Nanobody mutations against acylphosphatase from Acinetobacter lanii

Target sequence: MPNRTMKLRIEGRVQGVGFRHWMLKQASKLSLKGYVKNIADGGVEAVISGEDHAIHEMLKKCLIGPLRAKVKNLNPVELRAHNVVFADFQILR

Starting nanobody, numbered sequentially along the chain: QVQLQESGGGLVQAGGSLRLSCAASGNTSDIFYMGWYRQAPGKERELVAGINVNGVPNYADSVKGRFTISRDNAKNTVYLQMNSLKPEDTAVYYCAVKSFGSSSSPLVYRYWGQGTQVTVSS

The two are predicted to dock like this:
Amino acid sequence: MPNRTMKLRIEGRVQGVGFRHWMLKQASKLSLKGYVKNIADGGVEAVISGEDHAIHEMLKKCLIGPLRAKVKNLNPVELRAHNVVFADFQILR
Amino acid sequence: QVQLQESGGGLVQAGGSLRLSCAASGNTSDIFYMGWYRQAPGKERELVAGINVNGVPNYADSVKGRFTISRDNAKNTVYLQMNSLKPEDTAVYYCAVKSFGSSSSPLVYRYWGQGTQVTVSS
């Protein structure tokens, strides 16, 4: 099946709680590629690319996040531009 | 595949209260977020309040302390209690839900109600 790509804007108490490192570990386990980074308004932005079942599993995990997080909203948007290819999953700064 | 039935809008004097309700039916098992948005004439639709599958609420700054969102999971119904209403709260209020999709596409569905008018007179 072709890979699909989802962009997330994760709102809540999600910075300074280990969210990005937690997400890197989950993405590795799920064979998802893309990135995660903190954004200026206090949220987290992520892009995840892979098979549908892996994307849905990551979305379900992100509704909870790591132990110290309090996730309010994910704001998922599917990206349909196919000119961006990810080789791995990275934490961006 | 999700149908939304809204109720509770109307005309109210400033300082008054209204309670909005939105019942979701159909394929509701994959709903992960329910909420209320509003749109005043000439403005963009904005989030008012939402509540995720874990019961964590989210509010716009302009309504914090005055509005309360709650959810009855057994009825798949979300409520918005609106207290201390102001003329600037006048808008069409839309119920909205987000649901995970199937492998057929898209990965996430968004469903909207038809909207209910809330008018706050001074």

All structures and binding changes here are computer predictions, not measurements.

Round 1. What does Phe32→Trp do in the binder's CDR1 loop? Result: The modelled interface deteriorates relative to the starting design, our first reference. Phe32 rests against the target's Leu63 and Pro76, whereas the Trp variant cannot be placed reliably on the target. The larger ring may not fit this hydrophobic patch.

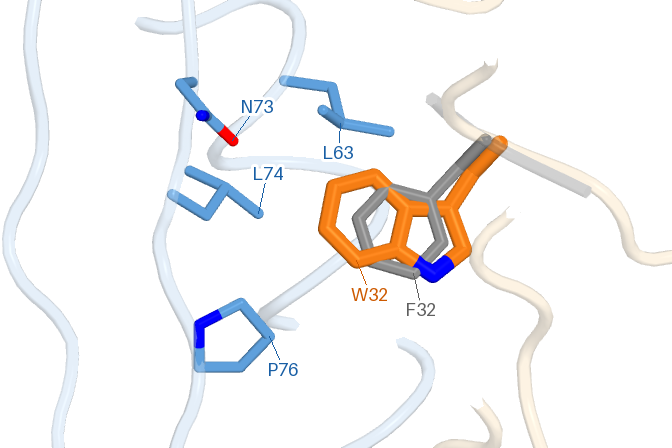
Phe32→Trp beside target Leu63, Asn73, Leu74 and Pro76, with the old side chain gray, the new one orange and target residues blue. The close-ups each come from a single predicted structure, whose polar contacts are dashed; the text counts only contacts that most of the models share.

Round 2. What follows from Val53→Ala + Ser105→Asp + Leu107→Gly, spanning CDR2 and CDR3? Result: Predicted binding is essentially unchanged, so the reference stays. Gly107 gives up Leu107's broad contact with target Arg4, Met6, Asp52, Ile55, His56 and Glu78. Ala53 loses a faint touch on target Leu63, while Asp105 forms a salt bridge with target Arg4. The nanobody shifts, gaining interactions with target His56, Lys60 and Leu74 but shedding some along the Lys70–Asn73 strand. Gains and losses seem to cancel.

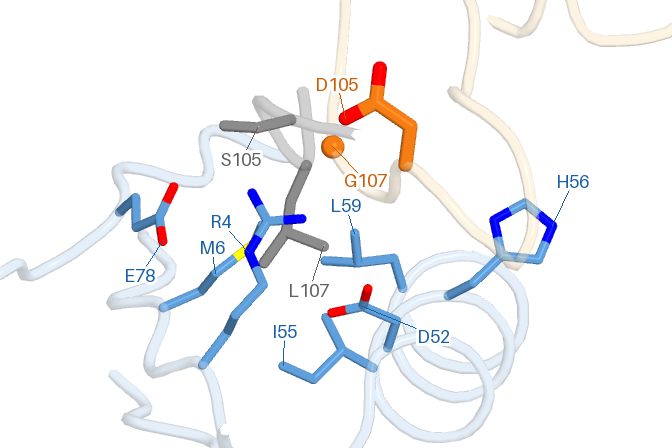
Leu107→Gly and Ser105→Asp with target Arg4, Met6, Asp52, Ile55, His56 and Glu78.

Round 3. How does CDR3 respond to Phe100→Ile + Pro106→Tyr + Arg110→Phe? Result: This is a much poorer predicted binder, with no dependable docked position. In the reference, Phe100 lies against Leu59, Lys60 and Leu63 of a target helix, Pro106 grazes target Arg4 and Glu78, and Arg110 has no lasting partner. Losing the Phe ring or the stiffness of proline could be costly, but their effects cannot be separated here.

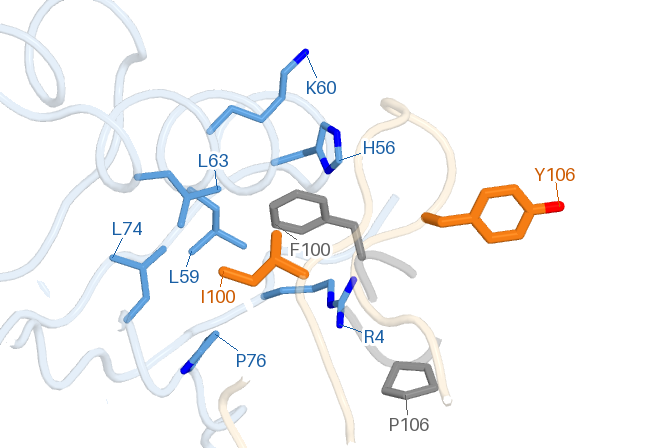
Phe100→Ile and Pro106→Tyr with target Arg4, His56, Leu59, Lys60 and Leu63.

Round 4. What about Ser102→Gly + Val108→Leu, also in CDR3? Result: The pair is expected to reduce affinity sharply. Ser102 originally brushes target His56 and Val108 sits against target Pro76, but the variant's placement is uncertain. Glycine may loosen the loop, or leucine may crowd the site that valine fills.

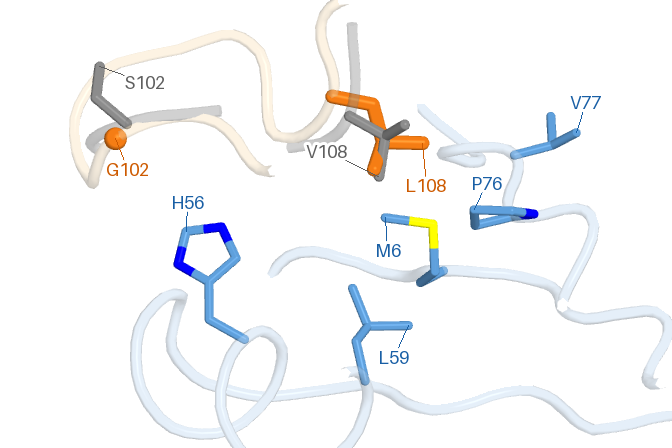
Val108→Leu and Ser102→Gly near target Met6, His56, Leu59 and Pro76.

Round 5. How does Tyr33→His + Ser102→Gly, in CDR1 and CDR3, compare? Result: The modelled interface deteriorates greatly, and no convincing complex emerges. Tyr33 normally covers target Asn73, and histidine offers a smaller ring for that job. Ser102→Gly is shared with round 4, which makes it a suspect without isolating it.

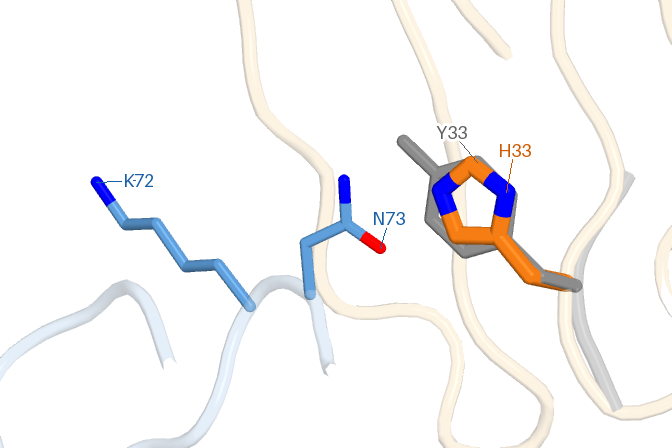
Tyr33→His beside target Lys72 and Asn73.

Round 6. What happens with Val53→Phe in CDR2 + Leu107→Tyr in CDR3? Result: The variant is a poorer predicted binder whose position on the target is unresolved. Val53 only skims target Leu63, while Leu107 nestles among target side chains including Met6, Ile55 and His56. Either site might lack room for a large aromatic group.

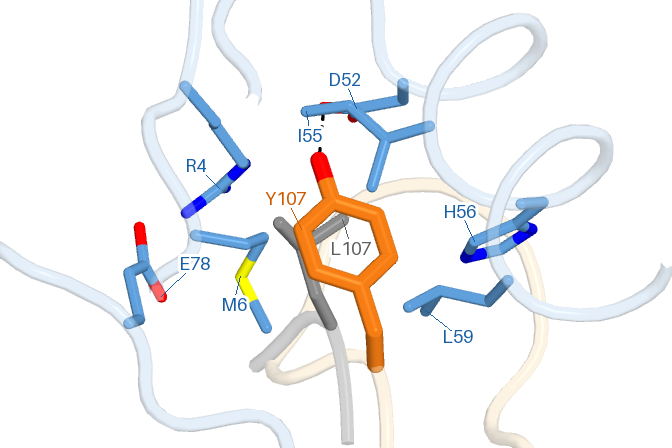
Leu107→Tyr with target Arg4, Met6, Asp52, Ile55, His56 and Glu78.

Round 7. What is the effect of Ser103→Leu in CDR3? Result: It is expected to reduce affinity. Ser103 makes light contact with target Arg4 and Asp52, and with leucine the complex is no longer reliably predicted. A purely hydrophobic side chain may be ill suited to these charged surroundings.

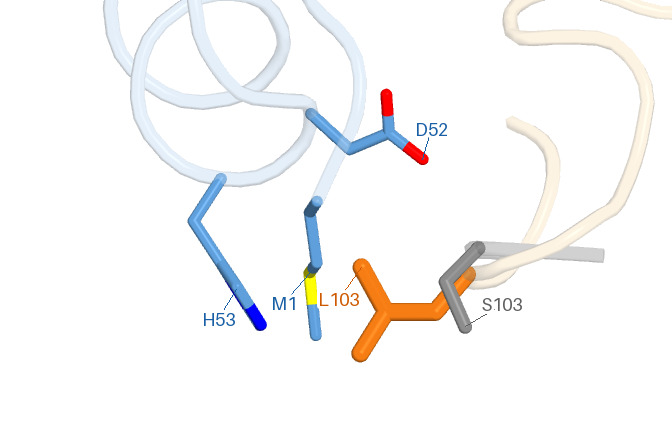
Ser103→Leu near target Met1, Asp52 and His53.

Round 8. How does Leu107→His fare in CDR3? Result: The modelled interface improves, and this variant becomes the reference. Of leucine's target partners, histidine keeps only Glu78, but binder Pro106 now settles against target Arg4, Asp52, Ile55 and His56. Binder Lys98 gains a hydrogen bond to the backbone of target Leu74, Phe100 also reaches Leu74, and Ser102 makes a backbone hydrogen bond with target His56. The benefit probably comes from a better-seated loop as a whole.

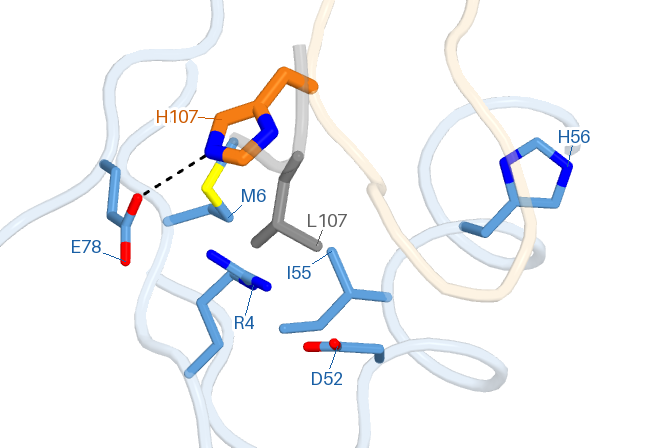
Leu107→His with target Arg4, Met6, Asp52, Ile55, His56 and Glu78.

Round 9. What does Pro106→Leu do next door? Result: It yields a far poorer predicted binder. Proline's snug contact with target Arg4, Asp52, Ile55 and His56 gives way to an uncertain binding arrangement. Leucine is also hydrophobic, so proline's compact shape or its restraint on the backbone probably matters.

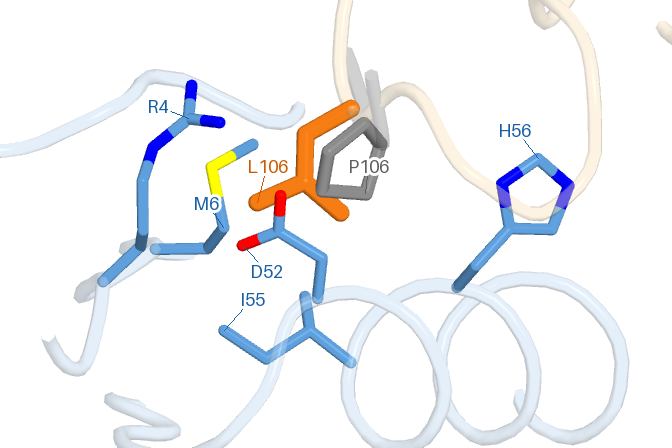
Pro106→Leu among target Arg4, Met6, Asp52, Ile55 and His56.

Round 10. Where does Pro57→Ser in CDR2 + Ser104→Gly in CDR3 lead? Result: The modelled interface deteriorates markedly. Ser57 grazes target Lys72 as proline did. Gly104 trades slight contact with target Arg4 and Asp52 for a backbone hydrogen bond with His56, and binder Asn54 and Phe100 pick up contacts with target Leu63 and His56, respectively. However, binder Phe100 leaves target Leu74, and Ser102 and Ser103 lose their backbone hydrogen bonds with target His56 and His53. Both mutations add flexibility, which may unsettle the reference arrangement.

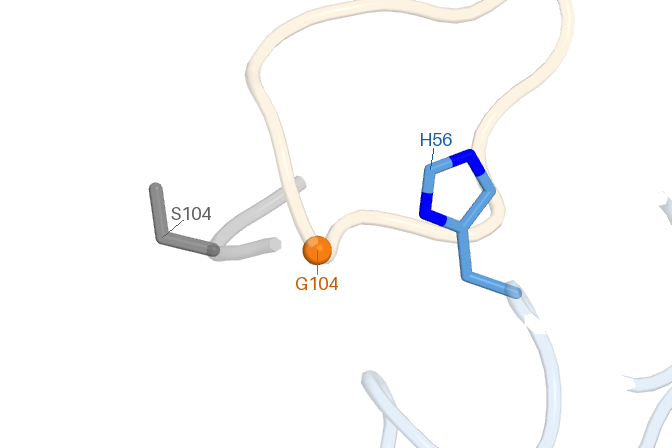
Ser104→Gly near target His56, with the old binder overlaid on the new pose.

Round 11. What comes of Tyr33→Asn alone in CDR1? Result: A steep reduction in affinity is expected. Tyrosine leans on target Asn73, while the asparagine variant finds no well-defined placement. A short polar side chain probably offers too little nonpolar surface against this strand.

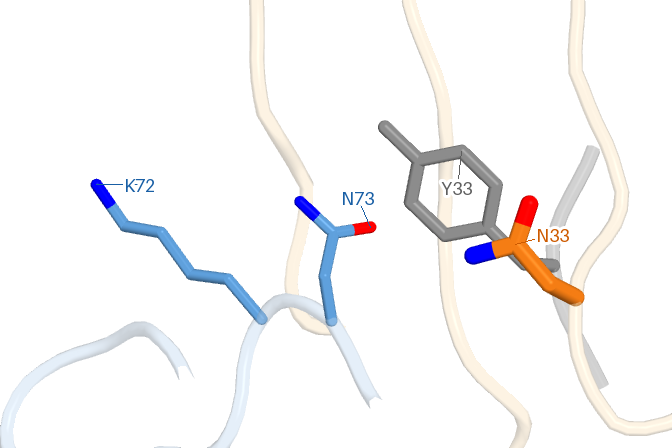
Tyr33→Asn beside target Lys72 and Asn73.

Round 12. How does Asn58→Pro + Phe100→Trp + Ser104→Ala, across CDR2 and CDR3, perform? Result: It is a much poorer predicted binder, without a trustworthy model of the complex. In the reference, Asn58 meets target Lys72, Phe100 fits among target Leu59, Lys60, Leu63 and Leu74, and Ser104 is peripheral. Tryptophan could overfill the hydrophobic site, or proline could distort the binder's backbone.

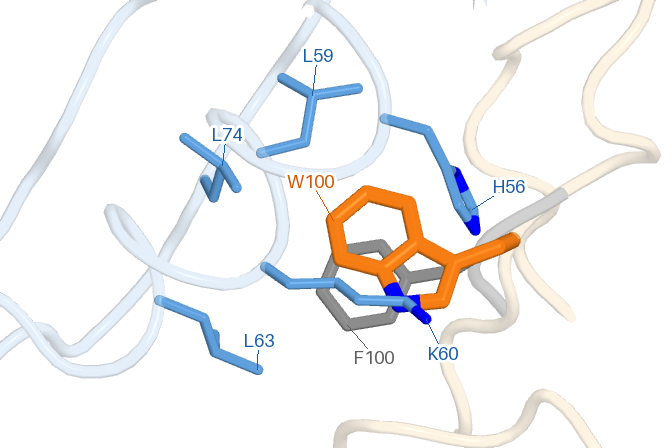
Phe100→Trp with target His56, Leu59, Lys60, Leu63 and Leu74.

Round 13. What does Phe32→Trp + Tyr33→Leu do to CDR1? Result: The modelled interface deteriorates severely. Phe32 had been contacting target Leu63 and Leu74, with Tyr33 on target Asn73, and the variant's docking is now doubtful. Trp32 was already unfavorable alone in round 1, so this says little about Leu33.

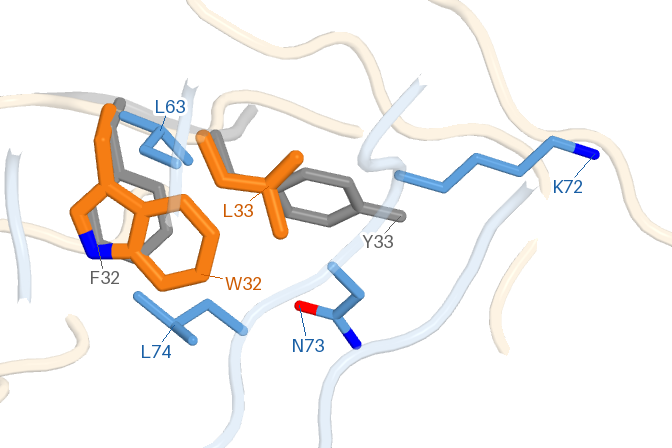
Phe32→Trp and Tyr33→Leu with target Leu63, Lys72, Asn73 and Leu74.

Round 14. What happens when CDR3 receives Gly101→Asp + Ser102→Arg + Pro106→Arg? Result: Affinity is expected to fall substantially, and no clear binding mode remains. Binder Gly101 and Ser102 lie by target His56, where larger, charged residues may disturb Ser102's backbone hydrogen bond. Arg106 also replaces the closely fitted proline with a positive charge near target Arg4. Any of these could contribute.

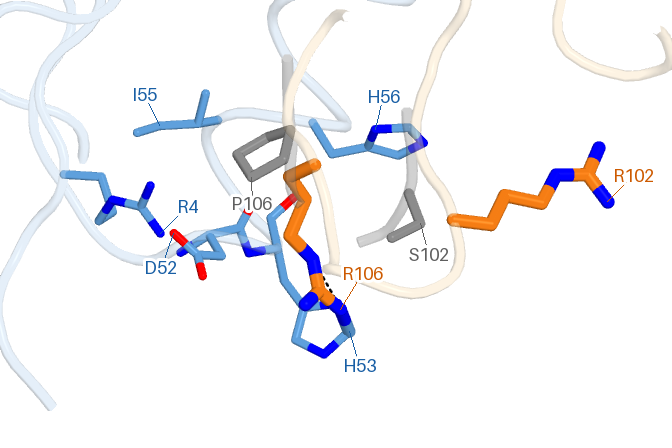
Pro106→Arg and Ser102→Arg with target Arg4, Asp52, His53, Ile55 and His56.

Round 15. How does Asn58→Asp in CDR2 + Ser103→Arg in CDR3 turn out? Result: This is a better predicted binder and takes over as the reference. Asp58 keeps the contact with target Lys72 and adds a salt bridge to it, despite the like charge of target Glu11 nearby. Arg103 retains the backbone-to-backbone hydrogen bond and packing with target His53, and its long side chain extends to His56. Both changes plausibly help, though neither is tested alone.

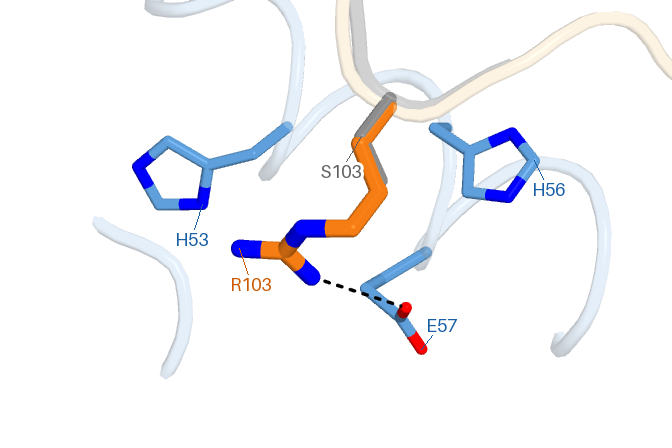
Ser103→Arg beside target His53, His56 and Glu57.

Round 16. What is the effect of Asn52→Thr in CDR2? Result: The modelled interface deteriorates considerably. Asn52 hydrogen-bonds to the backbone of target Val71 and Lys72, whereas threonine merely brushes Val71. Binder Lys98 and Ser102 also lose their hydrogen bonds with target Leu74 and His56, although Asp58 escapes the nearby target Glu11. With these neighbors, threonine apparently cannot replace the amide's hold on the strand.

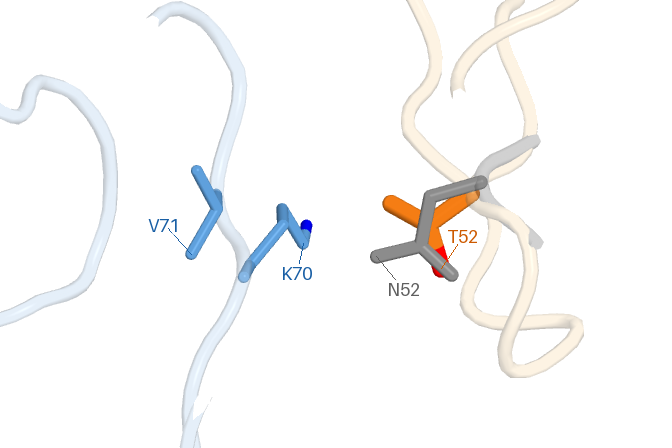
Asn52→Thr near target Lys70 and Val71, with the old binder overlaid on the new pose.

Round 17. What about Asn54→Asp, also in CDR2? Result: The variant is a far poorer predicted binder. Asn54 lightly touches target Leu63, and aspartate keeps no consistent partner. A charge beside a hydrophobic residue may be unfavorable, but this small contact change does not explain so large an effect.

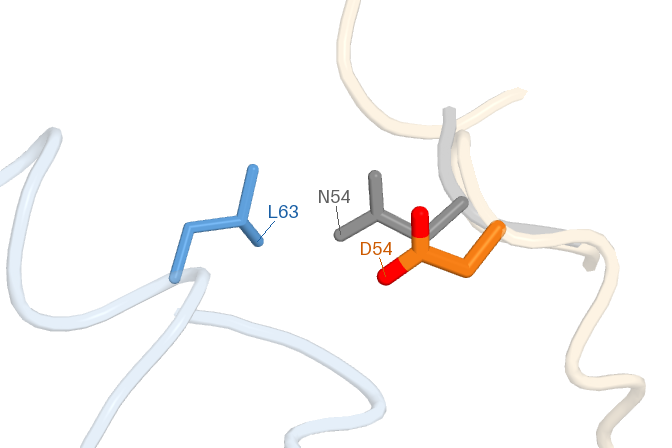
Asn54→Asp near target Leu63.

Round 18. What does Asp30→Gln + Tyr33→Leu + Asn52→Thr do across CDR1 and CDR2? Result: The combination is expected to enhance affinity and becomes the reference. Gln30 hydrogen-bonds to target Lys60, where Asp30 had no stable contact. Leu33 preserves the packing against target Asn73, and Thr52 rests against target Lys72 in place of asparagine's hydrogen bonds to the strand backbone. Since Thr52 alone was harmful in round 16, its effect evidently depends on the accompanying mutations. Perhaps the smaller Leu33 lets it sit differently.

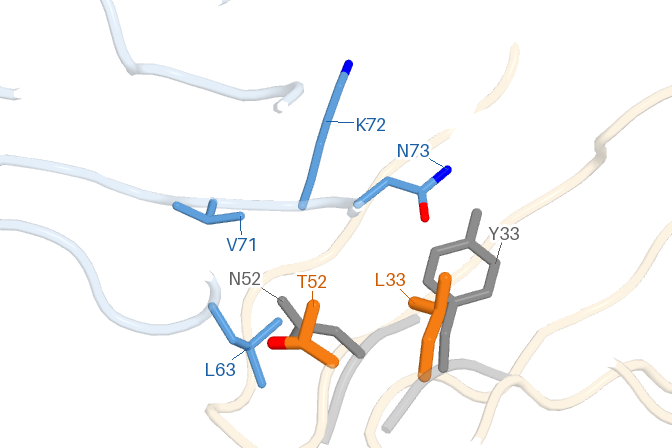
Asn52→Thr and Tyr33→Leu with target Leu63, Val71, Lys72 and Asn73.

The best design overall carries Asp30→Gln + Tyr33→Leu + Asn52→Thr + Asn58→Asp + Ser103→Arg + Leu107→His. It is a far better predicted binder than the start, with a confidently modelled interface.

Final sequence: QVQLQESGGGLVQAGGSLRLSCAASGNTSQIFLMGWYRQAPGKERELVAGITVNGVPDYADSVKGRFTISRDNAKNTVYLQMNSLKPEDTAVYYCAVKSFGSRSSPHVYRYWGQGTQVTVSS

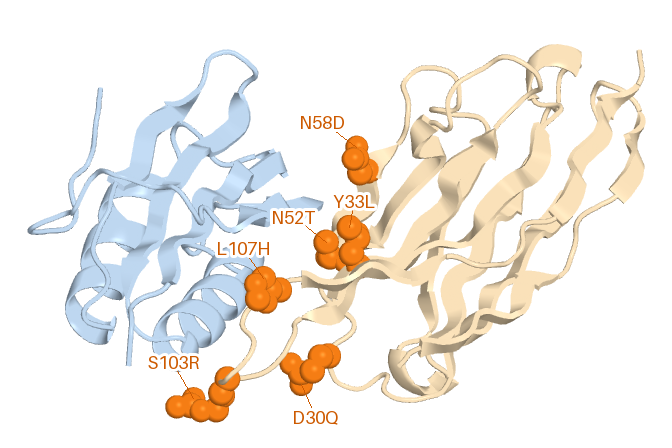
The whole final complex, with the target pale blue, the binder pale orange and side chains that differ from the start as orange spheres.

What does this target want from a binder? The predictions favor a hydrophobic center, with binder Phe32 and Phe100 against target Leu63 and Leu74, Phe100 also reaching Leu59 and Lys60, and a compact Val108 on target Pro76. Along the target helix, they favor Pro106 beside Ile55 and His56, and backbone hydrogen bonds from binder Ser102 and Arg103 to His56 and His53. In the final model, Arg103 also forms a salt bridge with target Glu57, and Gln30 hydrogen-bonds to target Lys60. His107 is preferred to leucine, apparently because it lets CDR3 seat better.

Along the target strand, the predictions favor an acidic residue at binder position 58 facing Lys72, binder Val56 against Lys70 and Lys72, and binder Lys98 hydrogen-bonding to Asn73, Asn75 and the Leu74 backbone. Binder position 33 seems to need nonpolar bulk against target Asn73, from tyrosine or, in the final combination, leucine. Binder position 52 favors asparagine unless threonine comes with Gln30 and Leu33.

On the binder, the predictions argue against Trp32, Asn33, Asp54, Leu103 and replacing Pro106. Swapping Phe100 or introducing glycine at 102 or 104 also looks risky, although those mutations appear only in combinations.